# Designing a minibinder for a bacterial DUF3597 protein

A tryptophan sits in a loop beside a patch of leucines on the target, a bacterial DUF3597 domain-containing protein. Against this site lies a three-helix minibinder of 77 residues.

Target sequence: MLNDLAAKNPQQLNWRTSIVDLLKLLDLDSSLHARQGLADELHYTGDKNDSASMNIWLHKQVIKKLEENGGKVPADLKD

Starting binder: SRESIRRAARNFAERVAKGEATAEEMIVLIKFFRGFYKRSHRKAKKAGDKKAARFYYRIAAELKLLLKFLKEELRNQ

Co-folded model of the target and the binder:
């Protein structure tokens, strides 16, 4: 049962475009409160009550981090 | 539980095998959020919020195990 997180969330998760789906993929708290906490940690200066704008910004920060690591596998994984 | 985290790692490795994500993308995402929960744990501990500190510590520990098991699954592919 718990060996298939995709089956627990049978919807196709659009983690490449949605911060909520990205959090669900990792089985993390995707609530508004959790997202606001993440925004605070990342120094979001916009209106946290505008959750759509906040979510777009949050997702962009995560994607930016992925791009900064541009396809390179960390050395500790390859050892 | 360890077993449920290992099964989650298998599912991520399957997504990688299907081309739905790369191993590097999954590792970066897991490390990104583990860093966030480690910082949240430190803040909760400093504020004396023991319940939140224990919660954040547990999430960070689970993400560390997920990363370990994901590396194991990827080596087996």
């Amino acid at each position: 049962m718990l060996n298939d997180l995709a089956a627990k969330n049978p919807q196709q998760l659009n983690w490449r475009t949605s911060i909520v789906d990205l959090l669900k993929l990792l089985d993390l708290d995707s609530s508004l409160h959790a997202r606001q906490g993440l925004a605070d940690e990342l120094h979001y200066t916009g209106d946290k009550n505008d959750s759509a704008s906040m979510n777009i910004w949050l997702h962009k920060q995560v994607i930016k981090k992925l791009e900064e690591n541009g396809g390179k596998v960390p050395a500790d994984l390859k050892d | 539980s360890r077993e449920s985290i290992r099964r989650a790692a298998r599912n991520f490795a399957e997504r990688v095998a299907k081309g739905e994500a790369t191993a590097e993308e999954m590792i970066v995402l897991i490390k990104f959020f583990r860093g966030f929960y480690k910082r949240s744990h430190r803040k909760a501990k400093k504020a004396g919020d023991k319940k939140a500190a224990r919660f954040y510590y547990r999430i960070a520990a689970e993400l560390k195990l997920l990363l370990k098991f994901l590396k194991e699954e990827l080596r087996n592919q």

Every structure and outcome here is computed, and none is measured. Each mutant is compared with the incumbent, the best design so far. Residues belong to the binder unless marked as the target's.

## Helix 1 and the leucine patch

Is the R15M mutant a stronger binder?

Prediction: Yes, stronger, and the swap is kept. Arg15 and Met15 both rest against target Leu25. Methionine may suit this nonpolar neighbour because it offers a flexible chain without a charge.

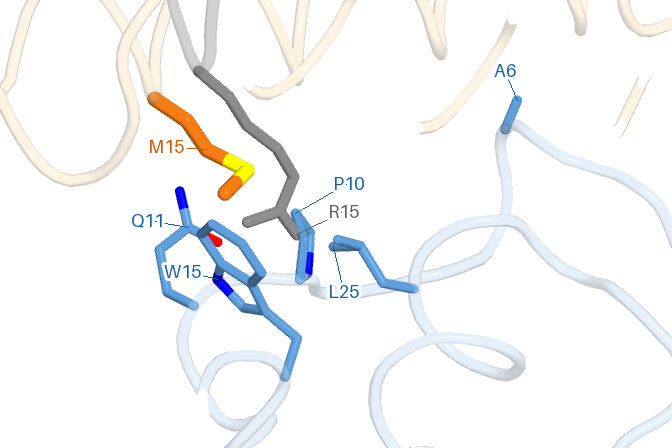
R15M, with the old side chain gray, the new one orange, and target residues including Trp15 and Leu25 blue. The close-ups each come from a single predicted structure, whose polar contacts are dashed; the text counts only contacts that most of the models share.

## Along helices 2 and 3

Is F36V enhancing, neutral or detrimental for affinity?

Prediction: Enhancing, so it joins R15M in the incumbent. In helix 2, Phe36 meets target Gly37, Leu38 and Glu41, while valine keeps only the last. Tyr37 now reaches target Leu38, suggesting that less bulk lets neighbours settle.

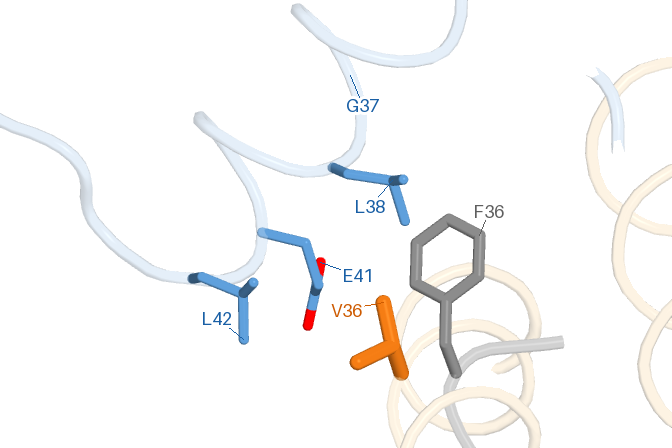
F36V beside target Gly37, Leu38, Glu41 and Leu42.

Does E62S tend to improve or spoil binding?

Prediction: It seems to do neither, and the incumbent stays. Neither glutamate nor serine makes steady target contact from this helix 3 position.

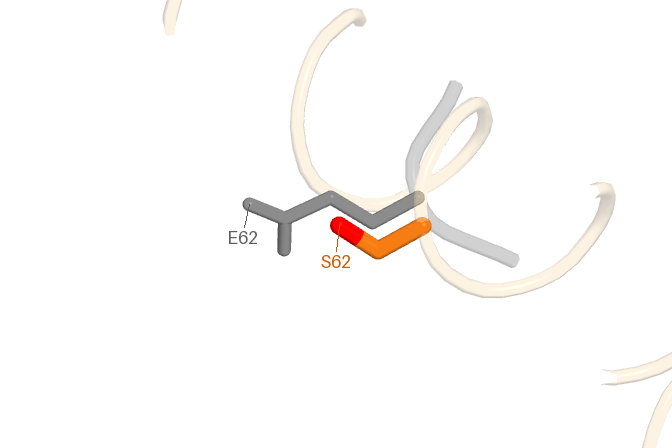
E62S, with no target residue near enough to draw.

Is binding gained or reduced with V36N?

Prediction: Greatly reduced. Val36 lies against target Glu41, but the mutant has no reliable modelled placement. Taken with phenylalanine and valine, polar asparagine suggests that this position needs to be nonpolar as well as compact.

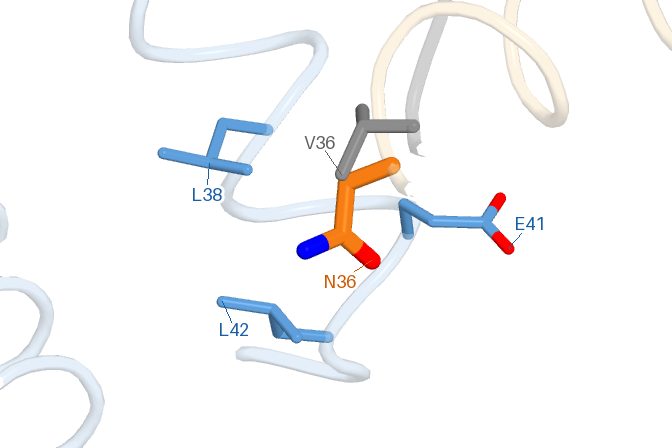
V36N near target Leu38, Glu41 and Leu42.

Does F32R make a stronger binder?

Prediction: No, a far weaker one. Phe32 in helix 2 nestles among target Leu42, Gln61, Val62 and Lys65. The mutant cannot be placed with confidence, plausibly because arginine brings positive charge into greasy surroundings beside a lysine.

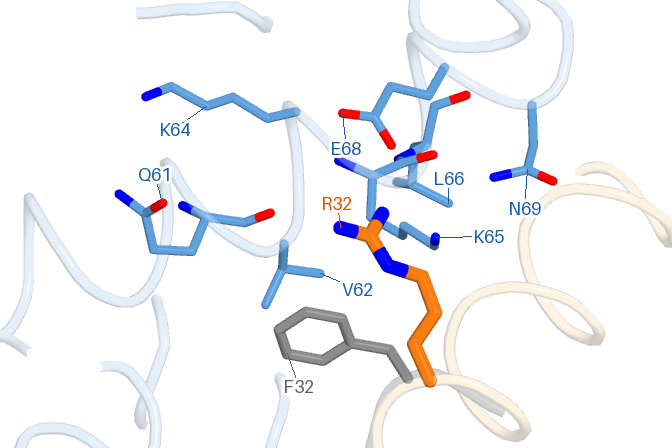
F32R laid onto the earlier design's pose, near target Gln61, Val62 and Lys65.

How does L63Y affect affinity: is it enhancing, neutral or detrimental?

Prediction: Severely detrimental. Leu63 in helix 3 presses on target Leu28, whereas the mutant yields no dependable complex. Tyrosine's ring and hydroxyl may be too large or too polar here.

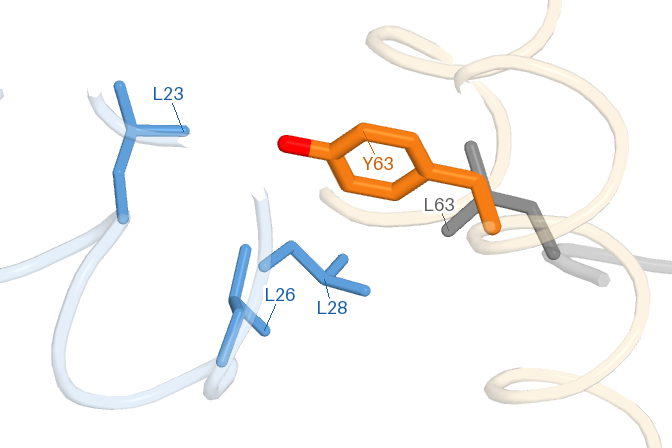
L63Y near target Leu23, Leu26 and Leu28.

## Around the rim

Would S40H tend to help or harm binding?

Prediction: Apparently neither. Ser40 in helix 2 hydrogen-bonds to target Glu41, and histidine leans on that residue instead, perhaps an even trade.

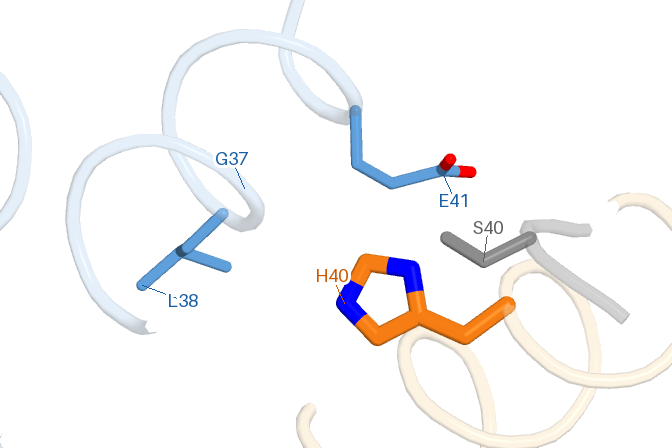
S40H beside target Gly37, Leu38 and Glu41.

Does N11L bring a gain or a loss in binding?

Prediction: Neither; it is about unchanged. Asn11 in helix 1 has no steady target partner, and leucine only grazes target Pro10, probably burying too little surface to matter.

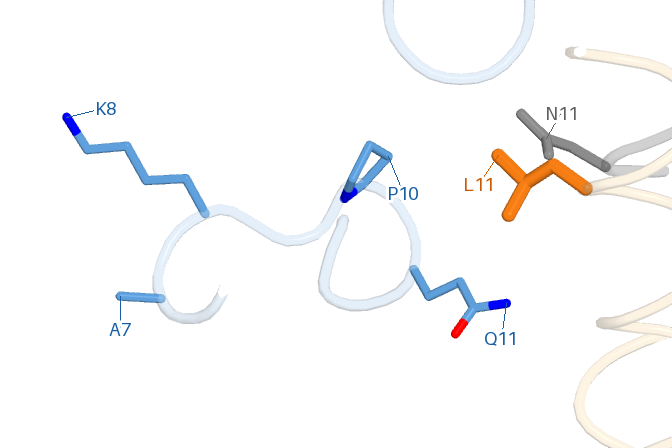
N11L near target Ala7, Lys8, Pro10 and Gln11.

Is the I59V mutant a stronger binder?

Prediction: No, it binds about as well. Both side chains merely brush target Leu28 from helix 3, so the missing carbon seems to have contributed little.

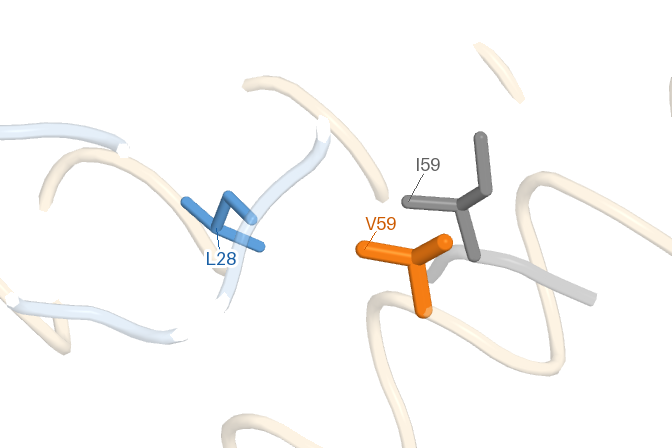
I59V beside target Leu28.

Would you class I30V as enhancing, neutral or detrimental?

Prediction: Neutral. Ile30 in helix 2 scarcely reaches target Leu26, and valine preserves that faint contact.

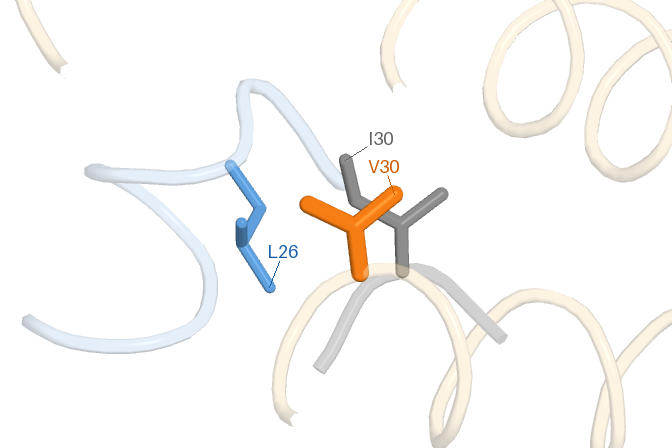
I30V beside target Leu26.

## The face of helix 2

Is R39K likely to improve or spoil binding?

Prediction: It appears to do neither. Arg39 forms a salt bridge with target Glu41, while lysine simply lies against it. The retained positive charge and nearby Lys43 may cushion the change.

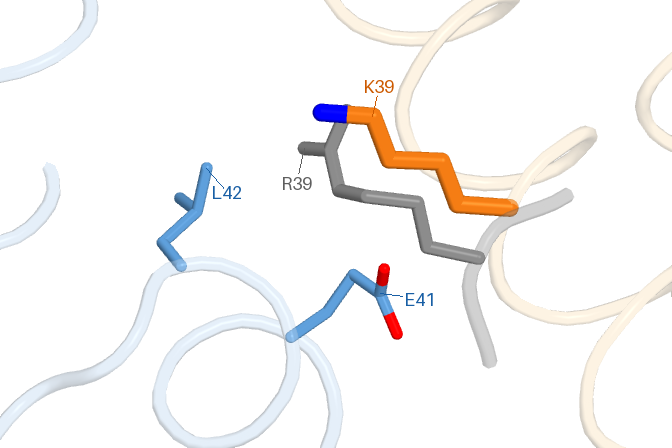
R39K near target Glu41 and Leu42.

Is binding gained or reduced with E25V?

Prediction: Reduced. Glu25 forms a salt bridge with target Arg16 and rests on target Leu66. Valine only skims target Leu66 and Lys72. Losing the charge pair is the likely cost, despite a new hydrogen bond from Glu24 to target Asn69.

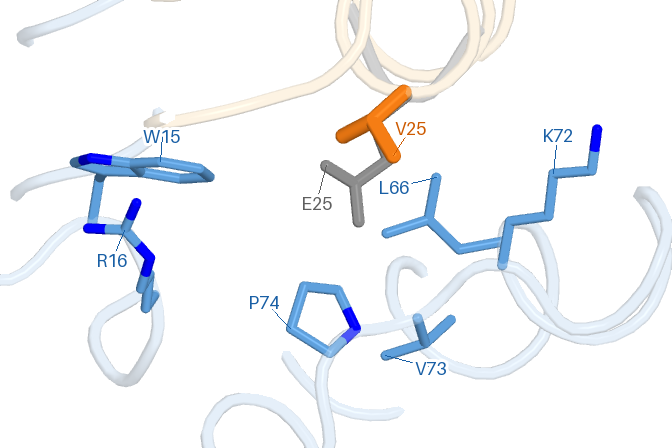
E25V near target Trp15, Arg16, Leu66 and Lys72.

Does the G35S mutant bind more strongly?

Prediction: No, about equally. Neither glycine nor serine engages the target steadily, so the added hydroxyl finds no partner there.

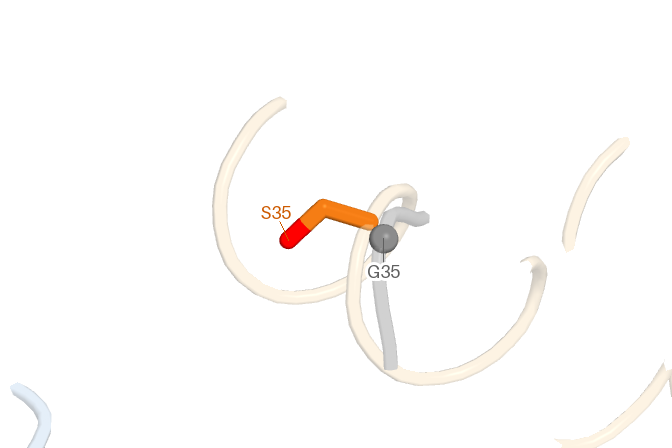
G35S, with no target residue within drawing range.

Is the effect of Y37L enhancing, neutral or detrimental?

Prediction: Detrimental. Tyr37 spans target Leu28 and Leu38, and leucine holds neither. Being hydrophobic appears insufficient without the ring's reach.

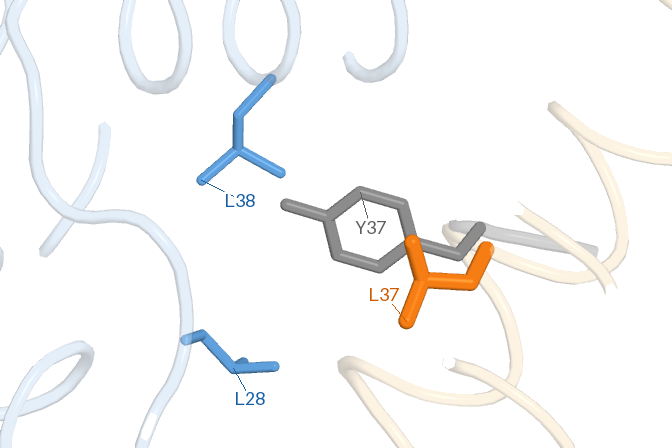
Y37L with target Leu28 and Leu38.

## The target's aspartate-bearing loop and its neighbours

Does I59E tend to improve or spoil binding?

Prediction: It tends to improve it, and the incumbent now carries R15M, F36V and I59E. Where isoleucine only brushes target Leu28, glutamate settles against it and hydrogen-bonds to the backbone of target Asp29. Phe55 also gains contact with that aspartate. These gains, which valine does not offer, may outweigh the closeness of like charges: Glu59 to target Asp29, and Glu62 to target Asp27.

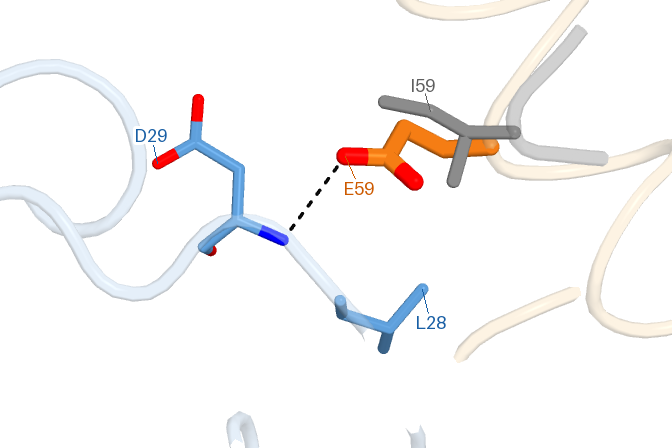
I59E beside target Leu28 and Asp29.

Does binding rise or fall with A8W?

Prediction: It falls. Ala8 in helix 1 lightly touches target Leu25 and Asp27. Tryptophan lies against the aspartate, but Ser4 loses its hydrogen bond to it, Met15 leaves target Trp15, and binder Leu66 leaves target Leu26. The large ring may be wedging the surfaces apart.

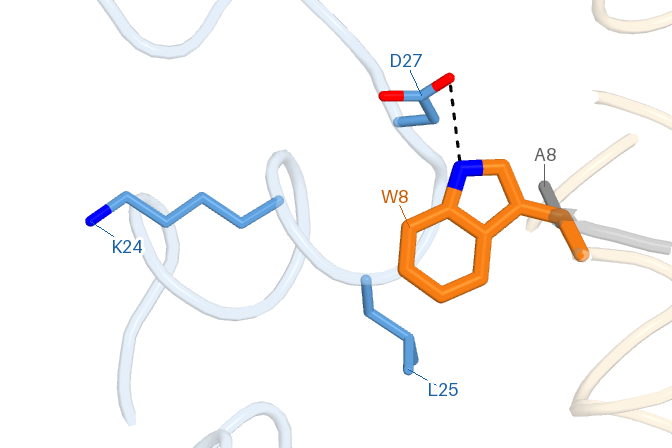
A8W near target Lys24, Leu25 and Asp27.

Is the F12I mutant a stronger binder?

Prediction: Yes, stronger, and it becomes the incumbent. Phe12 in helix 1 contacts target Leu25 and Leu26, and isoleucine keeps only the first, while Ala21 regains target Trp15. A smaller side chain may seat the binder better, though the contacts do not clearly explain the gain.

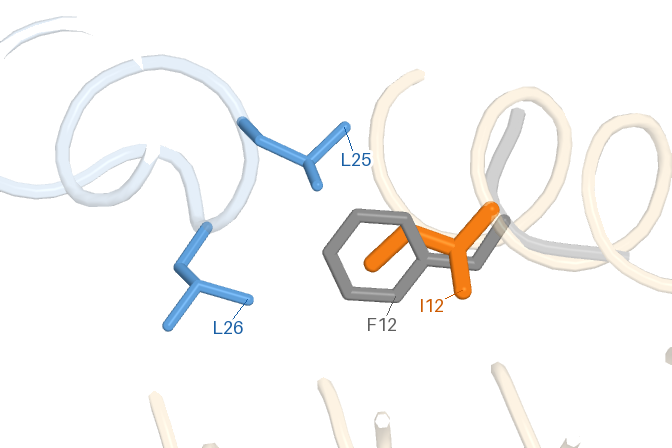
F12I beside target Leu25 and Leu26.

## The binder's loop after helix 1

Is E20Q enhancing, neutral or detrimental for affinity?

Prediction: Neutral, so Glu20 stays. Both residues hydrogen-bond to target Arg16 through their backbone, which probably makes the side chain's charge unimportant.

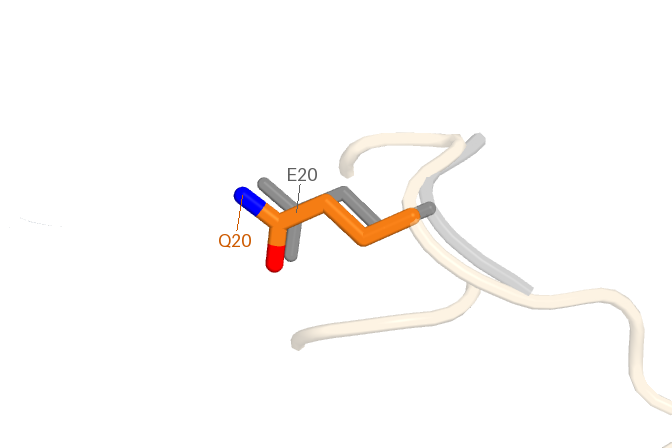
E20Q, with no target residue close enough to show.

## What this target wants

The best design overall combines R15M, F36V, I59E and F12I. It is predicted to bind far better than the start, with a confidently modelled interface.

Final binder: SRESIRRAARNIAEMVAKGEATAEEMIVLIKFFRGVYKRSHRKAKKAGDKKAARFYYREAAELKLLLKFLKEELRNQ

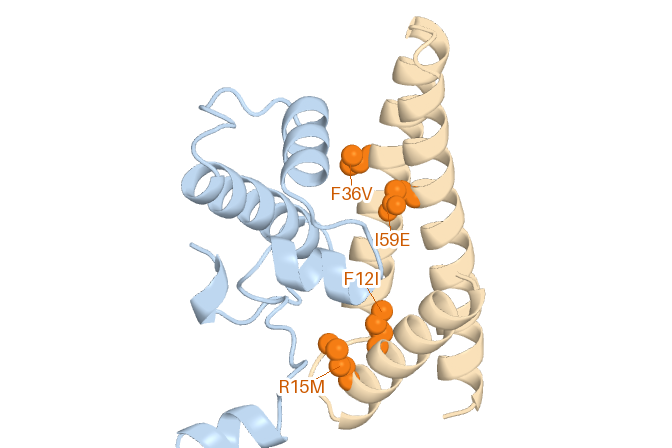
The whole final complex, target pale blue and binder pale orange, with side chains that differ from the start as orange spheres.

The predictions favor a hydrophobic core carried by helix 2. Leu29 and Phe33, never swapped here, lie across the target's leucine patch, flanked by aromatic Phe32 and Tyr37 and supported by Leu63 from helix 3. Around that core, they favor nonpolar side chains of moderate size: isoleucine at 12, methionine at 15 and valine at 36.

Among polar residues, they favor glutamate at 25, paired with target Arg16, and at 59, against target Leu28, although the latter's hydrogen bond is not a steady feature of the final model. Positions 11, 20, 30, 35, 39, 40 and 62 tolerate the swaps tried without clear benefit.

The predictions weigh most heavily against arginine at 32, asparagine at 36 and tyrosine at 63. They also discourage adding a bulky ring at 8, giving up the ring at 37, or breaking the salt bridge at 25.